# Mutating a minibinder against a phage-related protein

The target was a phage-related protein from Pseudomonadota: MYKILYMTQPQPEKSIYWIGSSLDDLKEFPADVKKHFGFELHAIQHGTEPAQWKPIPNWGTGVIELKYKDSSGAYRVVYVAKFRHAIYILHSFQKKTQQTAKPDVEIIKARYKEIALLEEQYEQD

The starting minibinder was: EEEEEEAEELARLMYAAINEYYKVDDPAEKERAVDIIREVVARASKLSESYARFFRSQFEIFEAIAQ

Modelled complex:
Amino acid sequence: MYKILYMTQPQPEKSIYWIGSSLDDLKEFPADVKKHFGFELHAIQHGTEPAQWKPIPNWGTGVIELKYKDSSGAYRVVYVAKFRHAIYILHSFQKKTQQTAKPDVEIIKARYKEIALLEEQYEQD
Amino acid sequence: EEEEEEAEELARLMYAAINEYYKVDDPAEKERAVDIIREVVARASKLSESYARFFRSQFEIFEAIAQ
């Protein structure tokens, strides 16, 4: 069933920031996968819970993994939404194994560290 | 209320247009889907600033990913 607006009035939206190649990587996914994540990211931007998600604090406080799987494969979009005004998309990738591959985890952790430092500087304004 | 009913209709139109965009291969058909999305944003702007931002943000995410 198509998702309709959940609220009588939309919640204020957060800005979405695509870190590194996360957008370019997502744009290479199959059409159905791109469509799914587009709708999910819009929902998250306005405070609606995504369909399949998992918090992964070992990668950073407030890090969340969005999941989607179809006949073309299993896909992930990892983001941070703990900041009041922003959502940071850290990494977009196809999951090839049951556990997230070490290179993908290293990318996520590195980009998390970068945005945490950047946000600390903005908070001082 | 009447604004909520219109917003729900606009959400259905937006969903259908984005689905159509990804379903079709013909550039002219894709552009017609995008024109519908633009119309949804325009109509949402007449309801309220909150709805205007809601639908405009959906269009922005769509544009970023779909191109």

Every structure and change in binding described here was computed, and none was measured.

## Design 1: asparagine 19 to aspartate

Asn19, on the binder's first helix, lay against target Lys35 and hydrogen-bonded to it. With aspartate there, computed binding went up.

Asp19 formed a salt bridge with Lys35, and binder Tyr15 gained contact with target Met1. A negative charge on a similarly sized side chain probably suited the positive lysine. This became the working design.

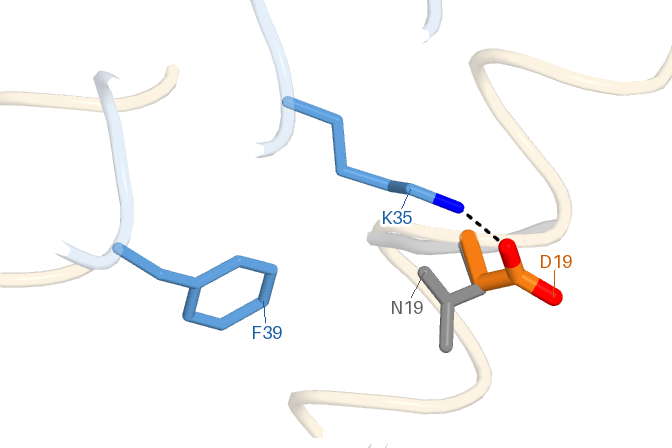
Asparagine 19 to aspartate, with the old side chain gray, the new one orange, and target Lys35 and Phe39 blue. Dashes in these pictures mark polar contacts in a single prediction; the text counts only contacts that most of the models share.

## Design 2: arginine 12 to isoleucine, tyrosine 15 to methionine, phenylalanine 55 to valine

Binder Arg12 touched target Tyr2, while binder Tyr15 met target Met1 and Phe39 and hydrogen-bonded to the Met1 backbone. Phe55 had no consistent target partner. The three mutations were predicted to impair binding severely.

No reliable binding arrangement emerged. Lost contacts or disturbed packing within the binder could have been responsible.

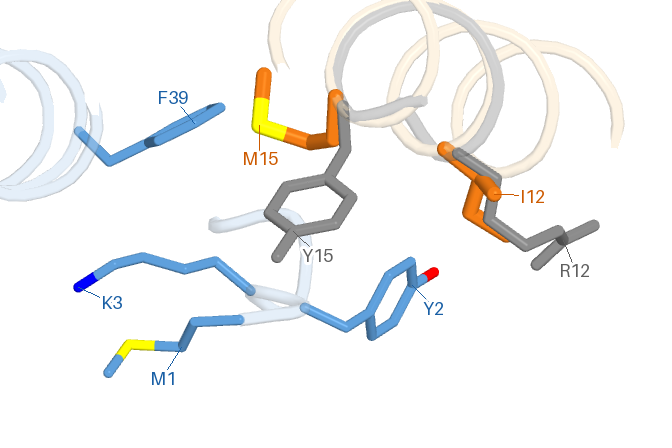
Tyrosine 15 to methionine and arginine 12 to isoleucine, overlaid on the earlier pose near target Met1, Tyr2 and Phe39.

## Design 3: tyrosine 22 to phenylalanine

Tyr22, on the binder's first helix, rested against target Ala31, Lys34 and Lys35. Removing its hydroxyl was computed to be highly unfavorable.

The binder could no longer be placed with confidence. This suggested that the hydroxyl mattered, although the contacts did not show why.

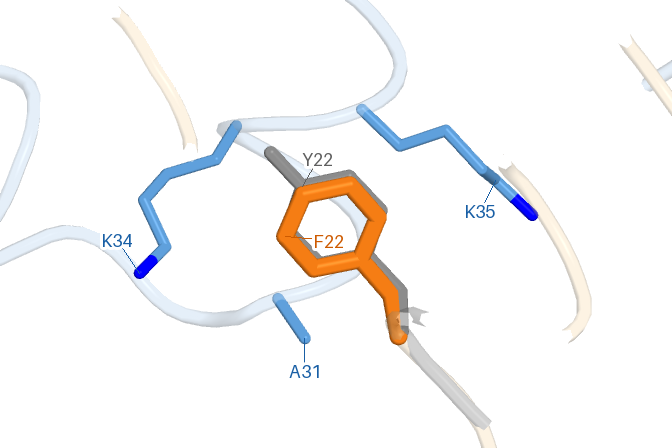
Tyrosine 22 to phenylalanine, overlaid on the earlier pose beside target Ala31, Lys34 and Lys35.

## Design 4: tyrosine 22 to asparagine

A small amide replaced the same ring beside target Ala31, Lys34 and Lys35. The modelled interaction got much weaker.

Its geometry was uncertain. Since neither a plain ring nor a short polar group sufficed, the site may have needed both tyrosine's bulk and its polar tip.

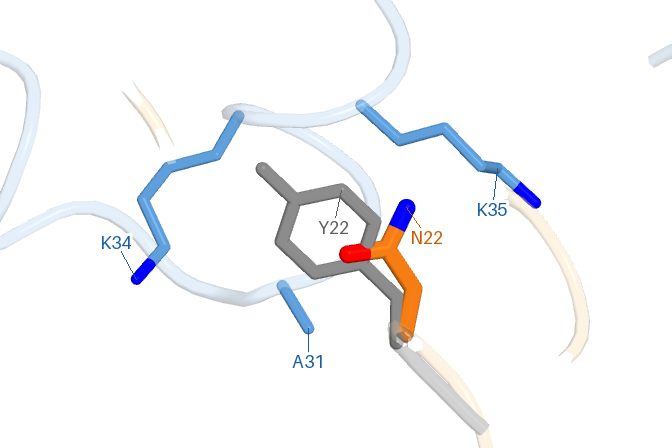
Tyrosine 22 to asparagine, superimposed on the earlier pose with target Ala31, Lys34 and Lys35.

## Design 5: isoleucine 18 to alanine, phenylalanine 54 to glutamine, serine 57 to arginine

Binder Ile18 touched target Phe39. On the binder's third helix, Phe54 met target Tyr6, Met7, His42 and His46, and Ser57 hydrogen-bonded to both histidines. This design was far inferior by the score.

Ala18 still reached Phe39. Gln54 hydrogen-bonded to the Met7 backbone, and Arg57 formed a salt bridge with target Glu13. These gains apparently could not replace the ring packing and serine hydrogen bonds at the histidines.

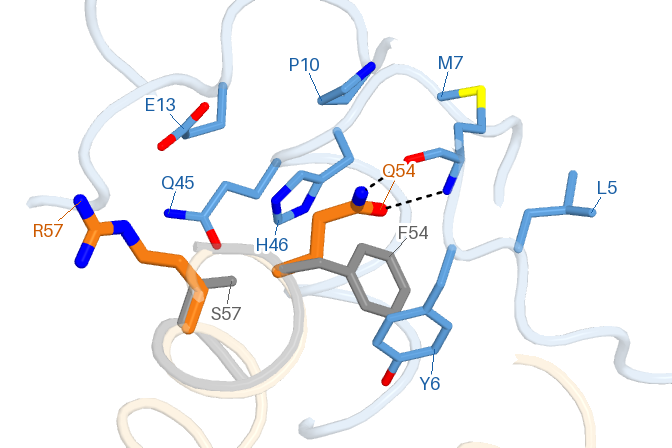
Phenylalanine 54 to glutamine and serine 57 to arginine, near target Tyr6, Met7, Glu13 and His46.

## Design 6: tyrosine 15 to arginine, tyrosine 51 to arginine, phenylalanine 54 to tryptophan

Binder Tyr15 contacted target Met1 and Phe39, Tyr51 touched target Met7, and Phe54 met target Tyr6, Met7, His42 and His46. Together, the mutations were predicted to improve binding.

The binder shifted. Arg15 lay against Phe39, Arg51 had no steady partner, and Trp54 packed against both histidines, keeping the backbone hydrogen bond to His42. The broader ring may have fitted the histidines better, but no mutation was tested alone. All three joined Asp19 in the working design.

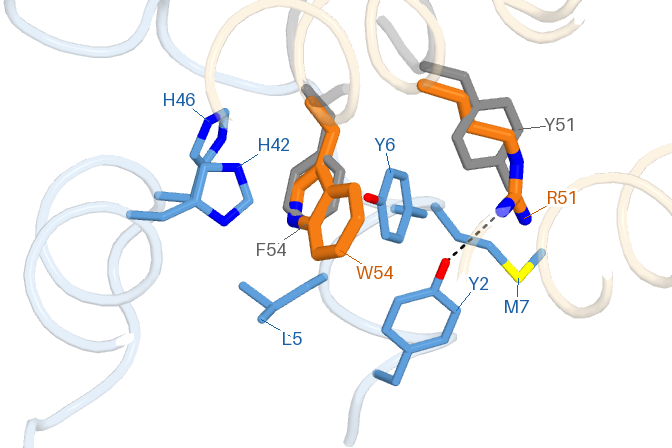
Phenylalanine 54 to tryptophan and tyrosine 51 to arginine, near target Tyr6, Met7, His42 and His46.

## Design 7: arginine 15 to glutamine, alanine 64 to lysine, isoleucine 65 to valine

Binder Arg15 touched target Phe39, Ala64 met target Leu23, and Ile65 nestled against target Trp18, Leu26 and Lys34. Computed binding went down sharply.

No dependable complex was predicted. Placing a charge beside Leu23 while shortening residue 65 may have spoiled a largely hydrophobic patch.

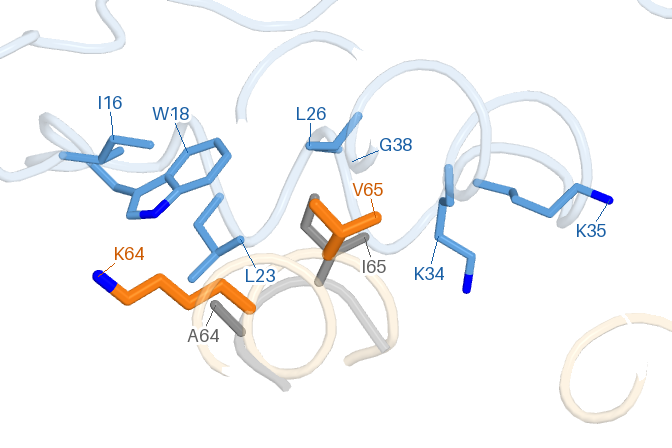
Isoleucine 65 to valine and alanine 64 to lysine, overlaid on the earlier pose near target Trp18, Leu23 and Leu26.

## Design 8: isoleucine 18 to phenylalanine, arginine 51 to lysine, glutamine 67 to lysine

Binder Ile18 sat against target Lys35 and Phe39, Arg51 lacked a regular contact, and the terminal Gln67 grazed target Lys27. The combination was computed to be strongly unfavorable.

The binder's position was unresolved. Crowding by the new ring, or repulsion between binder Lys67 and target Lys27, could have contributed.

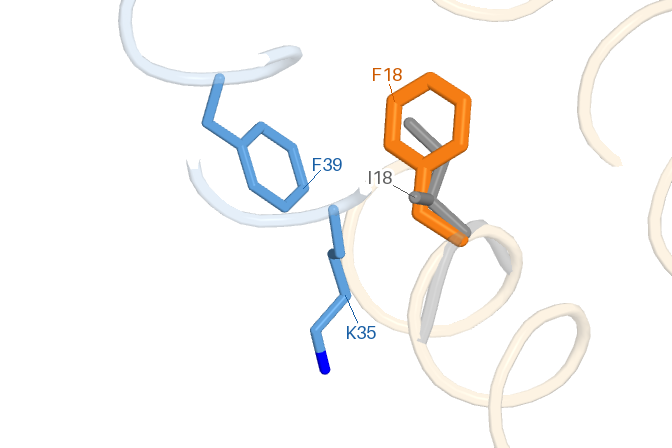
Isoleucine 18 to phenylalanine, superimposed on the earlier pose beside target Lys35 and Phe39.

## Design 9: arginine 53 to tyrosine, isoleucine 61 to alanine, glutamine 67 to methionine

Binder Arg53 formed a salt bridge with target Glu13, Ile61 fitted against target Ile16, Gly38 and His42, and Gln67 brushed target Lys27. With these replaced, the modelled interaction became far weaker.

No trustworthy placement remained. Tyrosine lacked the charge for the salt bridge and alanine offered little packing surface, either of which might have been costly.

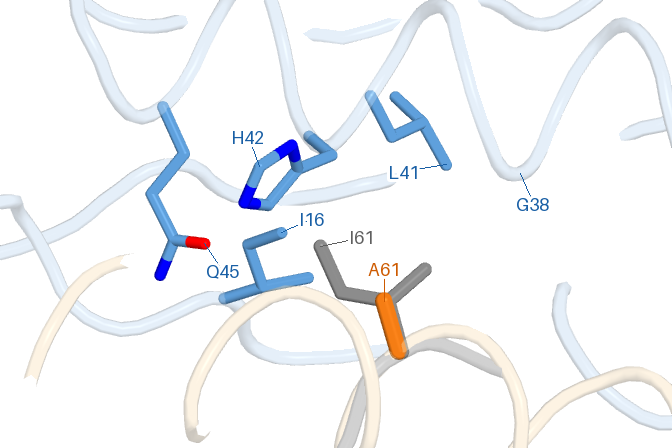
Isoleucine 61 to alanine, overlaid on the earlier pose near target Ile16, Gly38 and His42.

## Design 10: alanine 7 to histidine, arginine 15 to tryptophan, isoleucine 65 to valine

Binder Ala7 made no lasting target contact, Arg15 met target Phe39, and Ile65 touched target Trp18, Leu26 and Lys34. By the score, the result was far inferior to the working design.

The predicted arrangement was unreliable. Valine 65 had also appeared in design 7, but accompanying mutations obscured its effect both times.

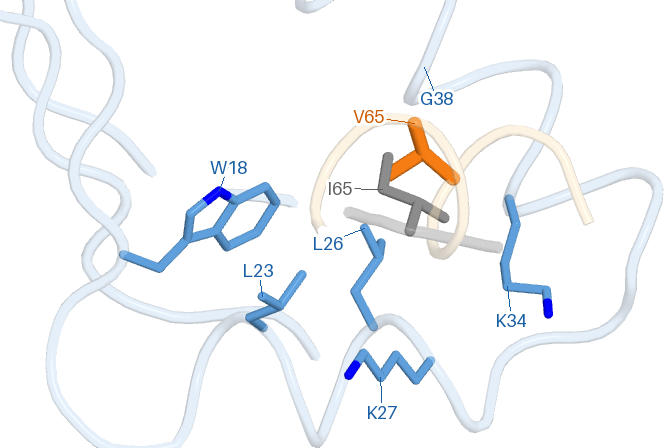
Isoleucine 65 to valine, with target Trp18, Leu26 and Lys34.

## Design 11: arginine 15 to tryptophan

Only binder Arg15, the neighbor of target Phe39, changed here. Tryptophan was predicted to impair binding greatly.

The binder moved, and Trp15 lay against target His42 and His46 instead. The rigid ring perhaps fitted poorly where flexible arginine had sat. This mutation alone could have accounted for the outcome of design 10.

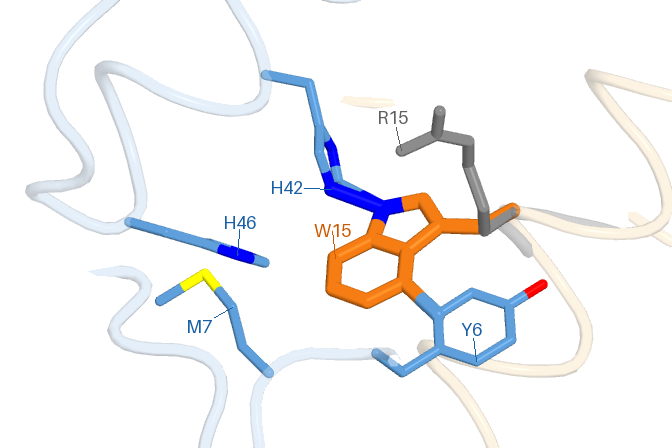
Arginine 15 to tryptophan near target His42 and His46, with the old binder overlaid on the new pose.

## Design 12: serine 50 to threonine, tryptophan 54 to phenylalanine, glutamine 58 to proline

Binder Ser50 had no regular target partner. Binder Trp54 and Gln58 each touched target His42 and made a backbone hydrogen bond to it, and Trp54 also met target His46. Computed binding went down steeply.

No clear docking position emerged. Proline, lacking a backbone amide hydrogen, probably disrupted the third helix, though its effect was not isolated.

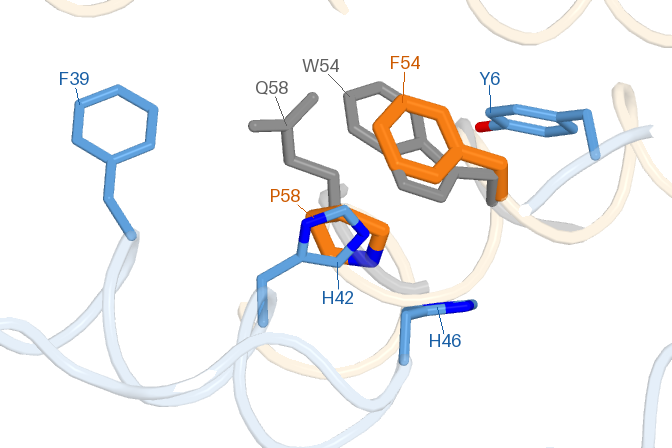
Tryptophan 54 to phenylalanine and glutamine 58 to proline, overlaid on the earlier pose near target His42 and His46.

## Design 13: tryptophan 54 to phenylalanine, serine 57 to threonine, isoleucine 61 to leucine

Binder Trp54 and Ser57 engaged target His42 and His46, while Ile61 contacted target Ile16, Gly38 and His42. These conservative mutations were computed to be very unfavorable.

The complex could not be modelled confidently. Shape, as well as chemical class, seemed to matter around His42.

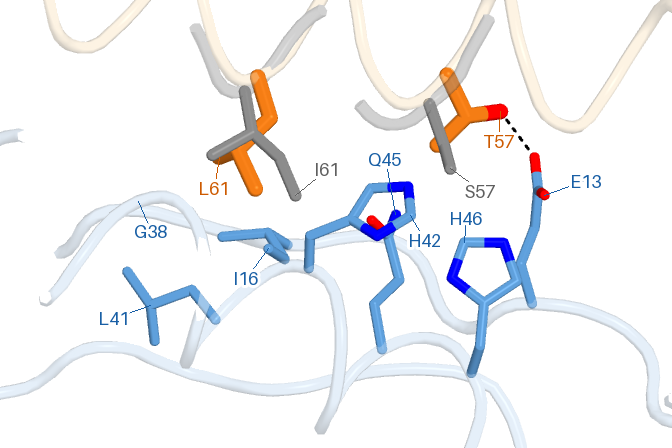
Isoleucine 61 to leucine and serine 57 to threonine, with target Ile16, Gly38, His42 and His46.

## Design 14: arginine 15 to tyrosine, isoleucine 61 to leucine, isoleucine 65 to leucine

Binder Arg15 touched target Phe39. Ile61 met target Ile16, Gly38 and His42, and Ile65 met target Trp18, Leu26 and Lys34. The modelled interaction weakened greatly.

In a shifted pose, Tyr15 added target Ile4, Leu61 added target Leu41, and Trp54 reached target Met7, but Leu65 retained only Leu26. Losing Trp18 and Lys34 there may have outweighed the additions.

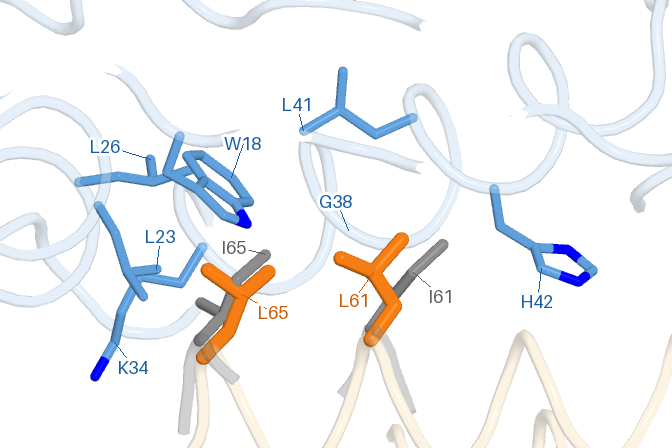
Isoleucine 61 to leucine and isoleucine 65 to leucine, with target Trp18, Leu26, Lys34 and Leu41.

## Design 15: isoleucine 18 to glutamine, tyrosine 22 to phenylalanine, isoleucine 65 to tyrosine

Binder Ile18 contacted target Lys35 and Phe39, Tyr22 lay along target Ala31, Lys34 and Lys35, and Ile65 touched target Trp18, Leu26 and Lys34. This design proved far inferior by the score.

Its placement was doubtful. Phenylalanine 22 had already been damaging alone, so little could be inferred about the other mutations.

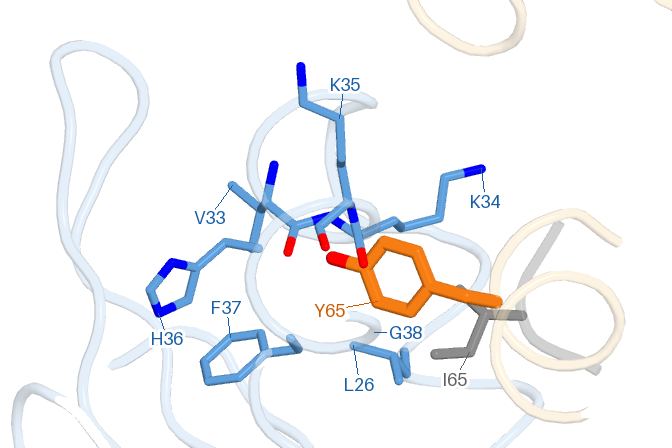
Isoleucine 65 to tyrosine, superimposed on the earlier pose near target Leu26, Lys34 and Gly38.

## Design 16: aspartate 19 to asparagine

Binder Asp19, which formed a salt bridge with target Lys35, reverted to its starting identity. The reversal was predicted to impair binding severely.

No convincing bound arrangement remained. Together with design 1, this suggested that the negative charge helped anchor the binder.

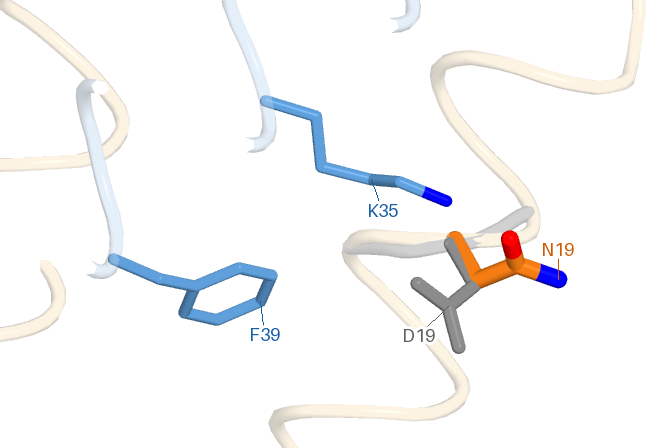
Aspartate 19 to asparagine, overlaid on the earlier pose beside target Lys35 and Phe39.

## The final design and what the target wants

Design 6 was the best overall, carrying Arg15, Asp19, Arg51 and Trp54. It was far superior to the start by the score, and its interface was predicted with confidence.

Its sequence was: EEEEEEAEELARLMRAAIDEYYKVDDPAEKERAVDIIREVVARASKLSESRARWFRSQFEIFEAIAQ

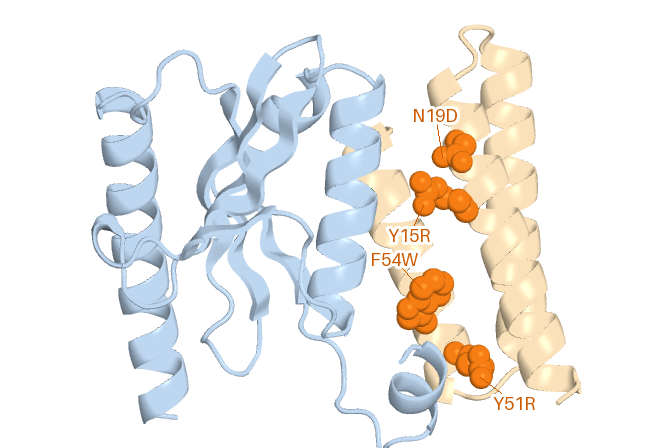
The final complex, with the target pale blue, the binder pale orange, and side chains that differ from the start as orange spheres.

On the binder's first helix, the predictions favored aspartate at 19 opposite target Lys35, and tyrosine at 22 against target Ala31, Lys34 and Lys35. Single mutations supported both preferences. Binder Arg15 and Ile18 covered target Phe39.

On the third helix, the evidence came from combined mutations. The predictions favored a broad aromatic ring at 54 and a small hydrogen-bonding serine at 57 against target His42 and His46, with binder Gln58 alongside and a positive Arg53 facing target Glu13. Isoleucines at 61 and 65 and a small alanine at 64 suited the hydrophobic surface around target Ile16, Trp18, Leu23 and Leu26.

The clearest things to avoid were neutralizing position 19, replacing Tyr22 with phenylalanine or asparagine, and putting tryptophan at 15. Less directly, the predictions argued against proline within the third helix and against reshaping its two interface isoleucines, even when new contacts appeared.